Interviewer: The target is a DUF4258 domain-containing protein from Gimesia.

Target sequence: MPTTHTAEKRVRRAEEYRTRFQTKRDPEALNWILKNRLHSGMSRNSVEKEIGEEGEFQEASKWLKATGGTFRTSDDAYRWGPDESGRSVYLIFRDDVLVNFDPKDFDLD

Starting nanobody, numbered sequentially: QVQLVESGGGLVQAGDSLTLSCAASGRTFSKYAMGWFRQHPGKEREFVASINRSGGTTYYADSVKGRFTISRDDVKNMVYLQMNSLKPEDTAVYYCAATKNGFPLLAPEIVDYWGQGTQVTVSS

A model of the two together, with the target as the first chain:
């Protein structure tokens, strides 16, 4: 098990970053949550809980069709953002479960 | 902040192979998902291929799957598109693209930086 101190620091940081994204649309905060709190297999409700707000449904059938079957046209895309820098993040769900998610795509260090 | 320069385009015959290269400026290349889009005359830019930041996951349009391969070299700050079995319908201007968004780079709307484009012409 990780140490209790390390686990407690991560919980407090997640709460701080949720608040920063919610109130200030902080790009660093959103990226931290995506990198450290999400994984493929999470339900959409769990993803929204971790980010601290619901995503906006996106009509992404053209994008999904273009992927050659990696994503299905029946998959749903949800957008969070724009953040303070004007950028948005799109997450893809299949049957309400996050799919093909790689947290390394959010490591900006 | 990031400049992308494509090279390797040209005139080839159907069935030929061609490798496109994209040189990225800047020391933060490893922070971007990278991709290739193409534009036929009078049409919107369409997705061709992309590779995630780590290089572990690649995506391809149906029309190129099995023929094209995207790869990246984070030491040289290069992205490559190996195009095999070229067809006349592959004729287009090809653009290198980069994004910091952690979404698979599948659509022009999420691109942060574009290259200037390189022409590929495939004659029958």
């Amino acid at each position: 098990m990780p140490t209790t101190h390390t686990a407690e620091k991560r919980v407090r940081r997640a709460e701080e970053y949720r608040t920063r994204f919610q109130t200030k649309r902080d790009p660093e905060a959103l990226n931290w949550i995506l990198k450290n709190r999400l994984h493929s297999g999470m339900s959409r409700n769990s993803v929204e809980k971790e980010i601290g707000e619901e995503g906006e449904f996106q009509e992404a059938s053209k994008w999904l069709k273009a992927t050659g079957g990696t994503f299905r046209t029946s998959d749903d895309a949800y957008r969070w953002g724009p953040d303070e820098s004007g950028r948005s993040v799109y997450l893809i769900f299949r049957d309400d479960v996050l799919v093909n998610f790689d947290p390394k795509d959010f490591d900006l260090d | 902040q990031v400049q992308l320069v494509e090279s390797g385009g040209g005139l080839v015959q159907a069935g030929d192979s061609l490798t496109l290269s994209c040189a990225a400026s800047g020391r933060t290349f490893s922070k971007y998902a990278m991709g290739w889009f193409r534009q036929h005359p009078g049409k919107e830019r369409e997705f061709v291929a992309s590779i995630n930041r780590s290089g572990g996951t690649t995506y391809y349009a149906d029309s190129v799957k099995g023929r094209f391969t995207i790869s990246r070299d984070d030491v040289k700050n290069m992205v490559y598109l190996q195009m095999n079995s070229l067809k006349p319908e592959d004729t287009a201007v090809y653009y290198c693209a980069a994004t910091k968004n952690g979404f698979p780079l599948l659509a022009p709307e999420i691109v942060d930086y574009w290259g200037q484009g390189t022409q590929v012409t495939v004659s029958s």

Designer: All structures and changes in binding here come from computation, not measurement.

Interviewer: The first step is K100F+I110P in the binder's CDR3, where K100 rests against target R87 and I110 against target Y90. Is this variant worth pursuing for binding?

Designer: No, it's predicted to bind worse, and no reliable pose emerges. Proline may distort the loop, though either replacement could be responsible.

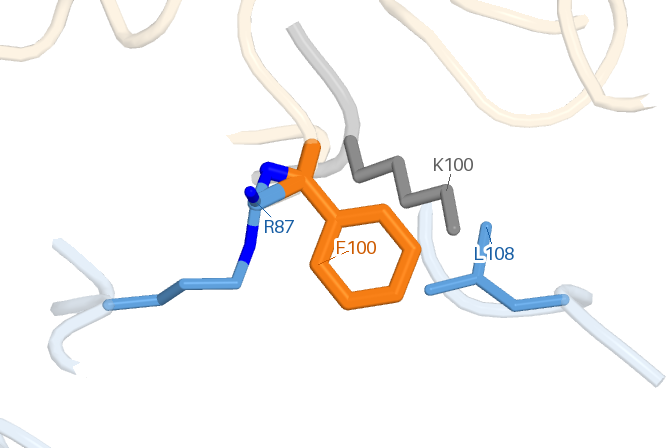
K100F near target R87 and L108, with old side chains gray, new ones orange and target residues blue. Here and below, any dashes link polar atoms that lie close in one sampled model; a bond that most other predictions lack is treated as absent in the text.

Interviewer: CDR2's S54 grazes target D102 and K104, while CDR3's F103 lies against target W63, Y90 and I92. What's S54E+F103I likely to do to binding?

Designer: Likely diminish it. The placement becomes uncertain. Glutamate may be repelled by the target's aspartates, or branched isoleucine may fit the aromatic patch poorly.

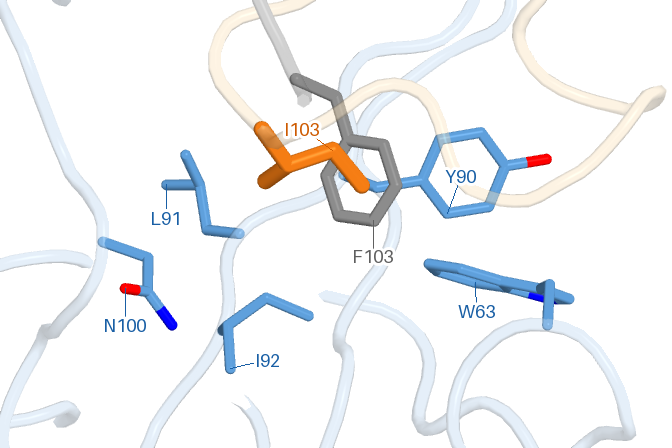
F103I with target W63, Y90 and I92.

Interviewer: F103M+I110T changes that same phenylalanine and the isoleucine on target Y90. Does it favour binding or disfavour it?

Designer: Disfavours it, the prediction says, again without a dependable pose. Both replacements may loosen the nonpolar cover over Y90.

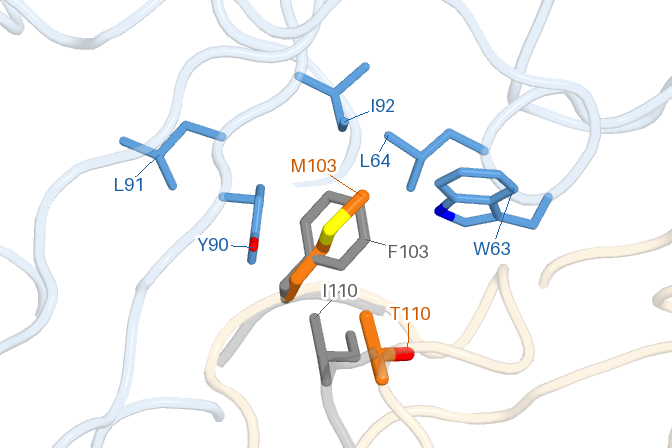
F103M+I110T with target W63, Y90 and I92.

Interviewer: CDR2's R53 hydrogen-bonds to target K104, D105 and D107, and CDR3's G102 only brushes target D105 and F106. Weaker or stronger: the binder with R53Y+G102I?

Designer: Stronger in the model, so this becomes the parent. Y53 bonds to target D105's backbone and leans on target L108. I102 meets target R87, V89 and F106, and pairs its backbone with target S88 and Y90. Binder T57 gains a bond to target D105, while binder K65 loses one to target G68. Pairing with the strand while covering nonpolar surface plausibly helps, though neither replacement is isolated.

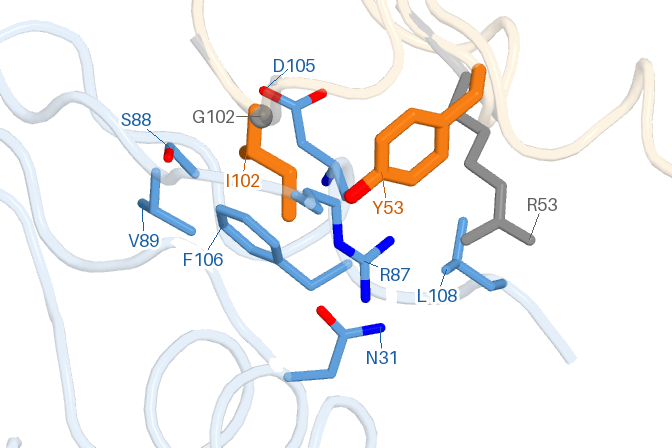
R53Y+G102I with target S88, V89, D105 and F106, the old binder laid onto the new pose.

Interviewer: In CDR2, G56 has no lasting contact, and T57 hydrogen-bonds to target D102 and D105. Is G56R+T57S worth pursuing?

Designer: Not for binding; the prediction is about unchanged, so the parent stays. R56 reaches target K104, and S57 keeps only the D105 bond. A gain and a loss may cancel.

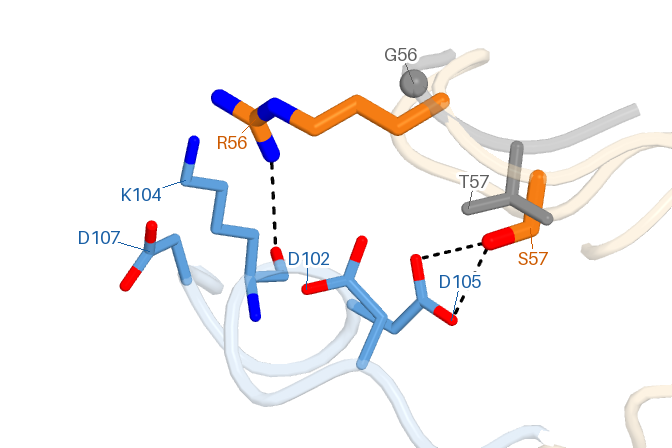
G56R+T57S with target D102, K104 and D105.

Interviewer: Y53 touches target D105 and L108, and CDR3's A107 touches target W63. What's Y53F+A107E likely to do?

Designer: Likely diminish binding. F53 keeps those neighbours and adds target D107, but loses the hydrogen bond. E107 bonds to W63, yet placing a charge against that ring may cost more than the bond repays.

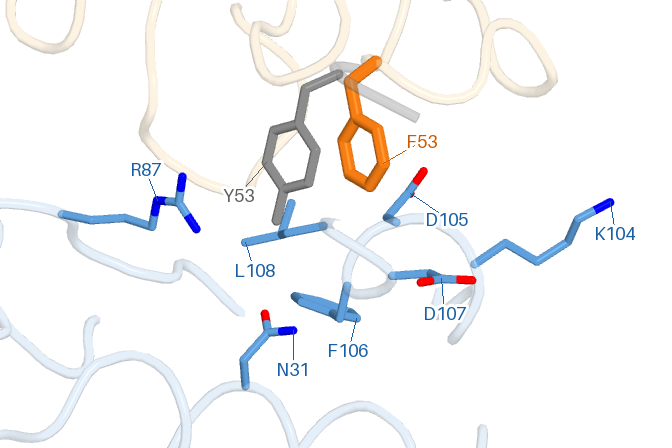
Y53F with target D105, D107 and L108.

Interviewer: Y53R+L106Y restores arginine beside target D105 and enlarges the CDR3 leucine on target T67. Does that favour binding?

Designer: It's predicted to disfavour it, leaving no trustworthy pose. Tyrosine may be too bulky at 106, or arginine may no longer suit this parent.

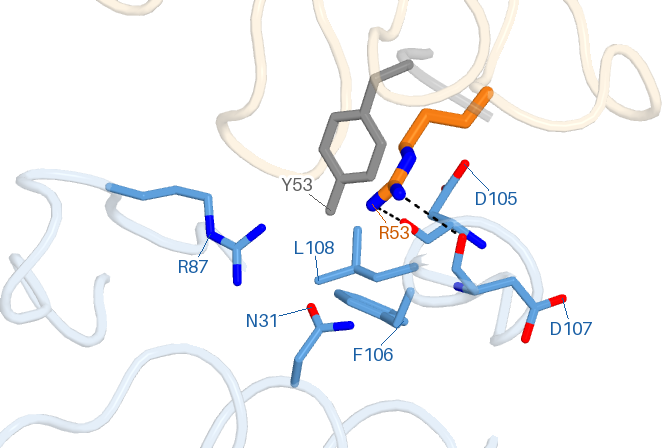
Y53R with target D105, F106 and L108.

Interviewer: Binder K100 now bonds to target S85's backbone. Binder N101 bonds to target S88's backbone and touches target Y90. Weaker or stronger with K100E+N101E?

Designer: Much weaker, by prediction, with no convincing pose. Glutamates can't donate side-chain hydrogen bonds to backbone carbonyls, and adjacent negative charges may unsettle the loop.

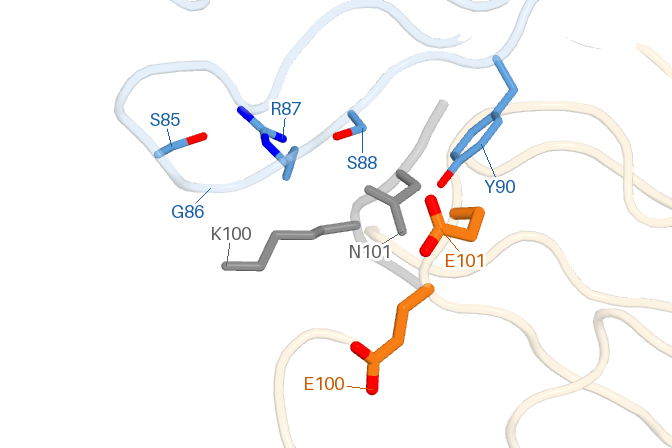
K100E+N101E with target S85, R87, S88 and Y90.

Interviewer: K100E+L106T alters the lysine bonded to target S85 and the leucine on target T67. Worth pursuing?

Designer: No, it's expected to bind far worse, and its position is unresolved. The shared K100E is suspect, although threonine also offers less nonpolar surface than leucine.

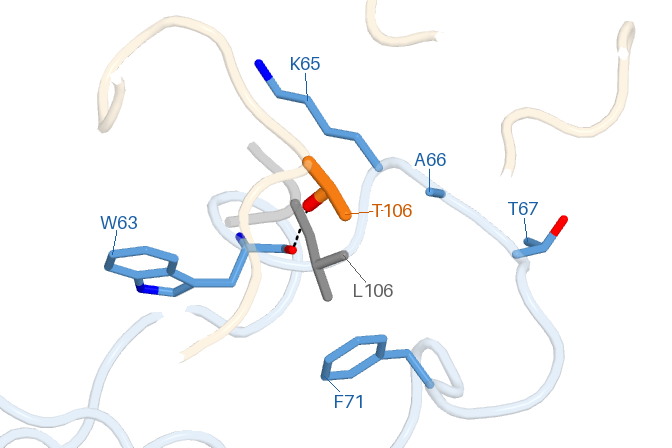
L106T with target A66, T67 and F71.

Interviewer: K100F+N101Y puts rings in place of the residues bonded to target S85 and S88. What's that likely to do?

Designer: Likely diminish binding. Both rings lie against target R87, and Y101 touches S88, but the old bonds vanish. So do binder I102's pairing with target Y90 and binder Y53's bond to target D105. Bulk here seems to disturb the strand pairing.

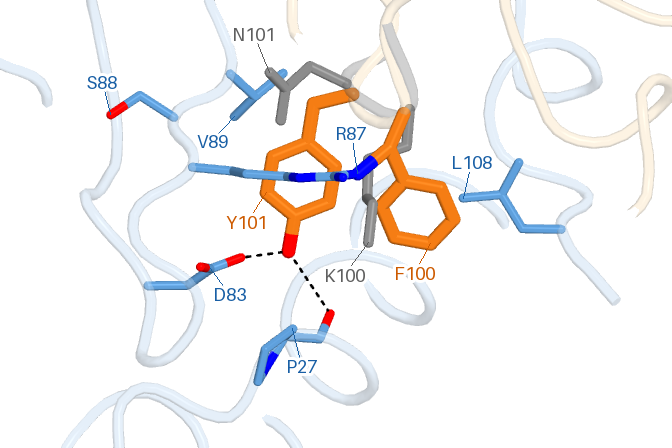
K100F+N101Y with target R87 and S88, the old binder laid onto the new pose.

Interviewer: Binder Y53 sits on target D105 and L108, and binder I102 on target R87, V89 and F106. Does Y53V+I102L favour binding or disfavour it?

Designer: Neither, the model suggests. V53 retains only L108. L102 loses R87 but keeps V89, F106 and the backbone pairing, which may be what matters most.

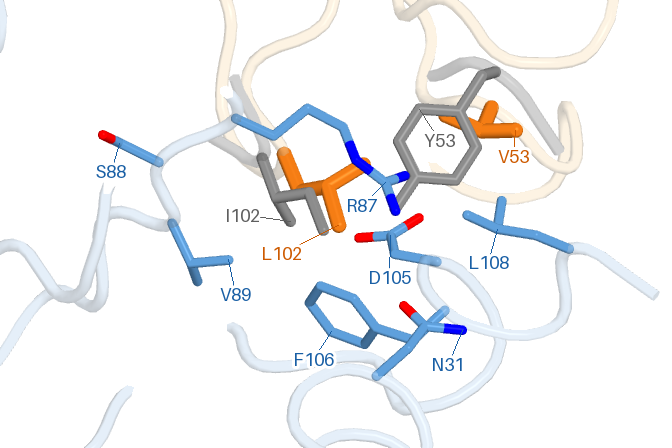
Y53V+I102L with target V89, F106 and L108.

Interviewer: In CDR3, F103 covers target W63, Y90 and I92, and E109 skims W63. Weaker or stronger with F103E+E109I?

Designer: Far weaker, as computed, and no credible pose remains. Burying a carboxylate in that hydrophobic patch is the likeliest cost.

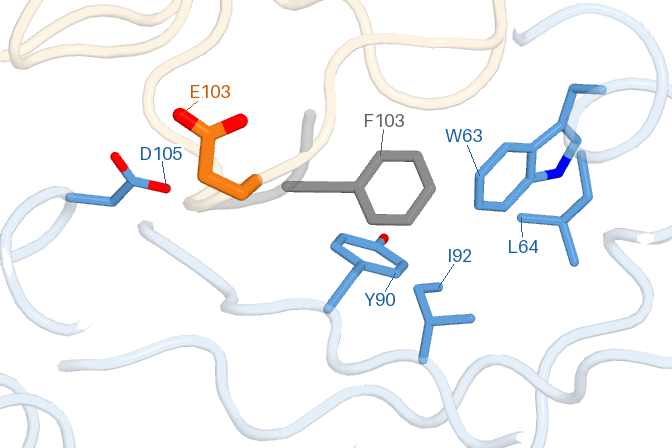
F103E with target W63, Y90 and I92.

Interviewer: Binder S54 and K100 bond to the backbones of target K104 and S85, respectively. Is S54T+K100N worth pursuing?

Designer: Not for binding; it's predicted to be about the same. T54 makes only glancing contact, and binder Y53 leaves target D105. However, N100 and binder K31 gain backbone bonds with target R87, and binder K65 regains target G68, perhaps compensating.

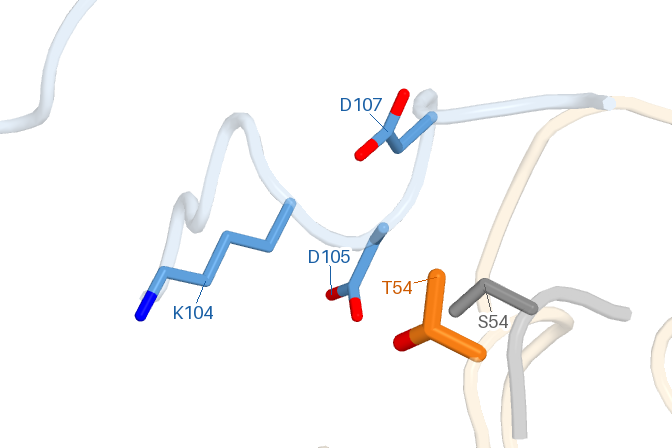
S54T with target K104, D105 and D107.

Interviewer: Binder F103 covers target W63, Y90 and I92, and binder A107 also touches W63. What's F103A+A107F likely to do?

Designer: Likely enhance binding greatly, and it becomes the parent. A103 keeps only Y90, while F107 contacts target A60 and W63, and binder P108 joins it on W63. Binder N52 gains a bond to target D102, though binder F47 leaves target A66. Shrinking 103 may make room for a better-placed ring at 107, so the replacements could depend on each other.

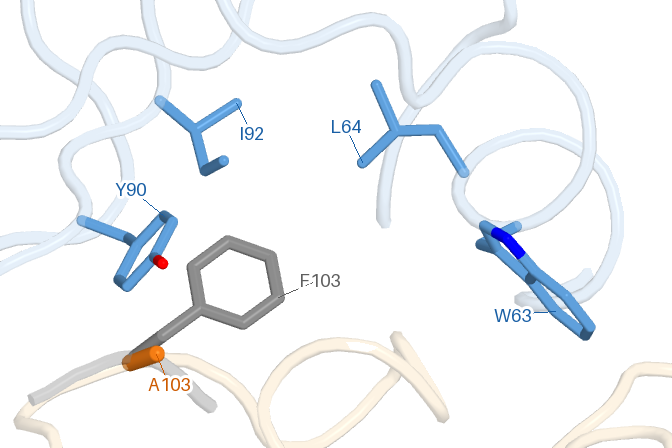
F103A with target W63, Y90 and I92.

Interviewer: CDR2's Y59 rests on target T70 and F71, and CDR3's L106 on target T67 and F71. Does Y59D+L106Y favour binding?

Designer: It strongly disfavours it in the prediction. D59 hardly reaches T70, Y106 keeps only F71, and the binder's framework D62 loses target A66 and G68. The fit along this target loop apparently comes undone.

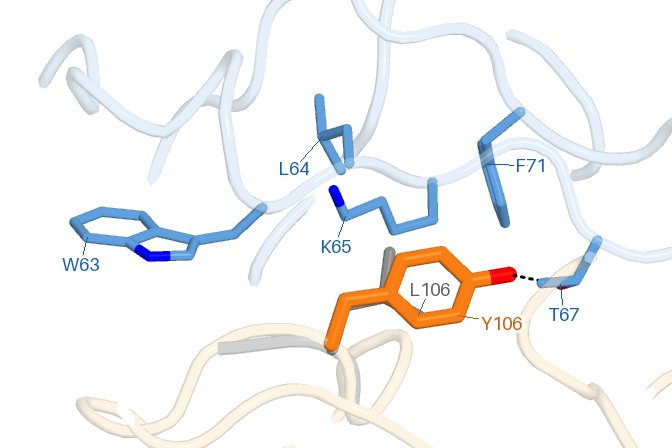
L106Y with target W63, T67 and F71.

Interviewer: Y59I+N101V changes that tyrosine on target T70 and F71, and the asparagine bonded to target S88. Weaker or stronger?

Designer: Much weaker, the model says. I59 shifts to target T67, and binder L106 loses both T67 and F71. V101 touches target Y90, but its side chain can't hydrogen-bond. New backbone contacts from binder Y53 seem insufficient to offset these losses.

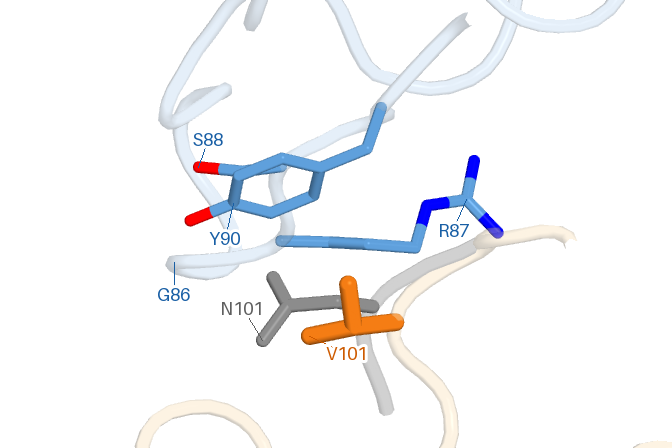
N101V with target R87, S88 and Y90.

Interviewer: Y59W+I102F enlarges the tyrosine on target T70 and F71, and the isoleucine on target R87, V89, D105 and F106. Worth pursuing?

Designer: No, predicted binding is worse. F102 preserves the strand pairing and trades D105 for target L108, but W59 scarcely meets T70 or F71, and binder N52 loses target D102. Poor seating of the tryptophan may explain it.

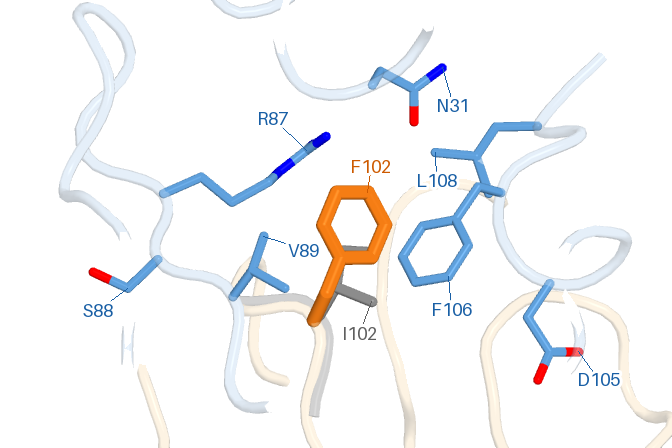
I102F with target V89, F106 and L108.

Interviewer: In CDR2, N52 bonds to target D102 and D105, while Y53 touches D105 and bonds to target D107's backbone. What's N52H+Y53H likely to do?

Designer: Likely diminish binding. H52 holds D105, bonding to its backbone, and H53 touches only target L108. Binder E109 gains a bond to target W63, but the histidines seem to match the acidic patch less well.

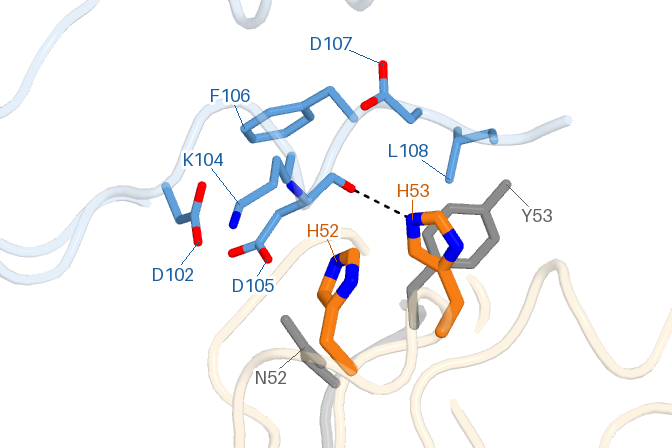
N52H+Y53H with target D102, D105 and L108.

Interviewer: Binder Y53 still contacts target D105 and D107, and binder G56 has no steady partner. Does Y53F+G56R favour binding or disfavour it?

Designer: Favours it, by prediction, and both are kept. F53 lies against target D105, F106 and L108. R56 forms salt bridges with target D102 and D105, despite the nearby positive charge of target K104. Binder S54 gains a bond to D105 and binder F107 moves from target A60 to Y90, while binder N52 loses D102. The salt bridges, absent in the earlier G56R step, may explain the gain. Both replacements appeared before in pairs that didn't help, so context seems to matter.

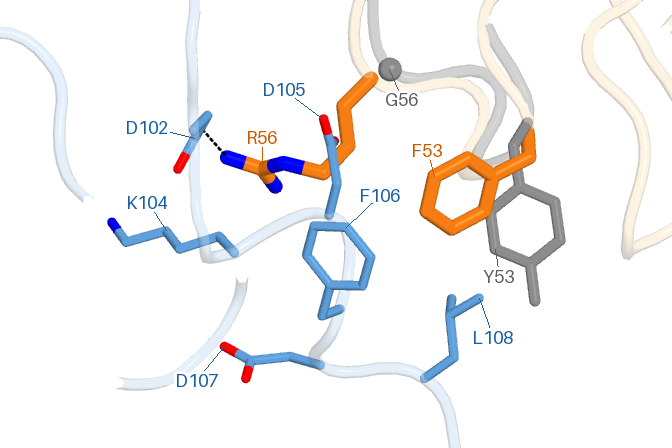
Y53F+G56R with target D102, K104, D105, F106 and L108.

Interviewer: Which design comes out best?

Designer: That one, carrying R53F+G56R+G102I+F103A+A107F relative to the start. It's predicted to bind far better, with a confidently modelled interface.

Its sequence: QVQLVESGGGLVQAGDSLTLSCAASGRTFSKYAMGWFRQHPGKEREFVASINFSGRTTYYADSVKGRFTISRDDVKNMVYLQMNSLKPEDTAVYYCAATKNIAPLLFPEIVDYWGQGTQVTVSS

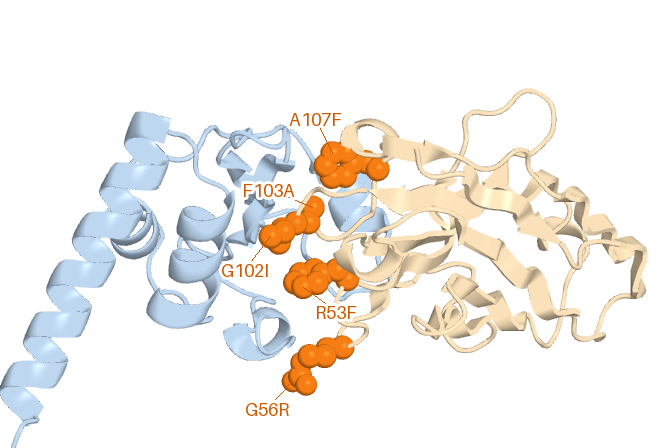
The whole final complex, target pale blue and binder pale orange, with side chains that differ from the start as orange spheres.

Interviewer: What does this target want from a binder?

Designer: The predictions favour a CDR3 that pairs with the target strand at S88 and Y90, with asparagine at binder 101 and isoleucine or leucine at 102 covering target V89 and F106. Target W63 and Y90 suit a ring at binder 107 combined with alanine at 103. The target loop from T67 to F71 suits binder Y59 and L106. Acidic target D102 and D105 suit arginine at binder 56 and small polar residues at 52 and 54, with a hydrophobic residue at 53 against target L108.

The predictions discourage glutamate at binder 100, 101, 103 or 107, paired rings at 100 and 101, and the replacements tried at 59, 106 and 110. Every step changes two residues, so each single-position preference remains an inference.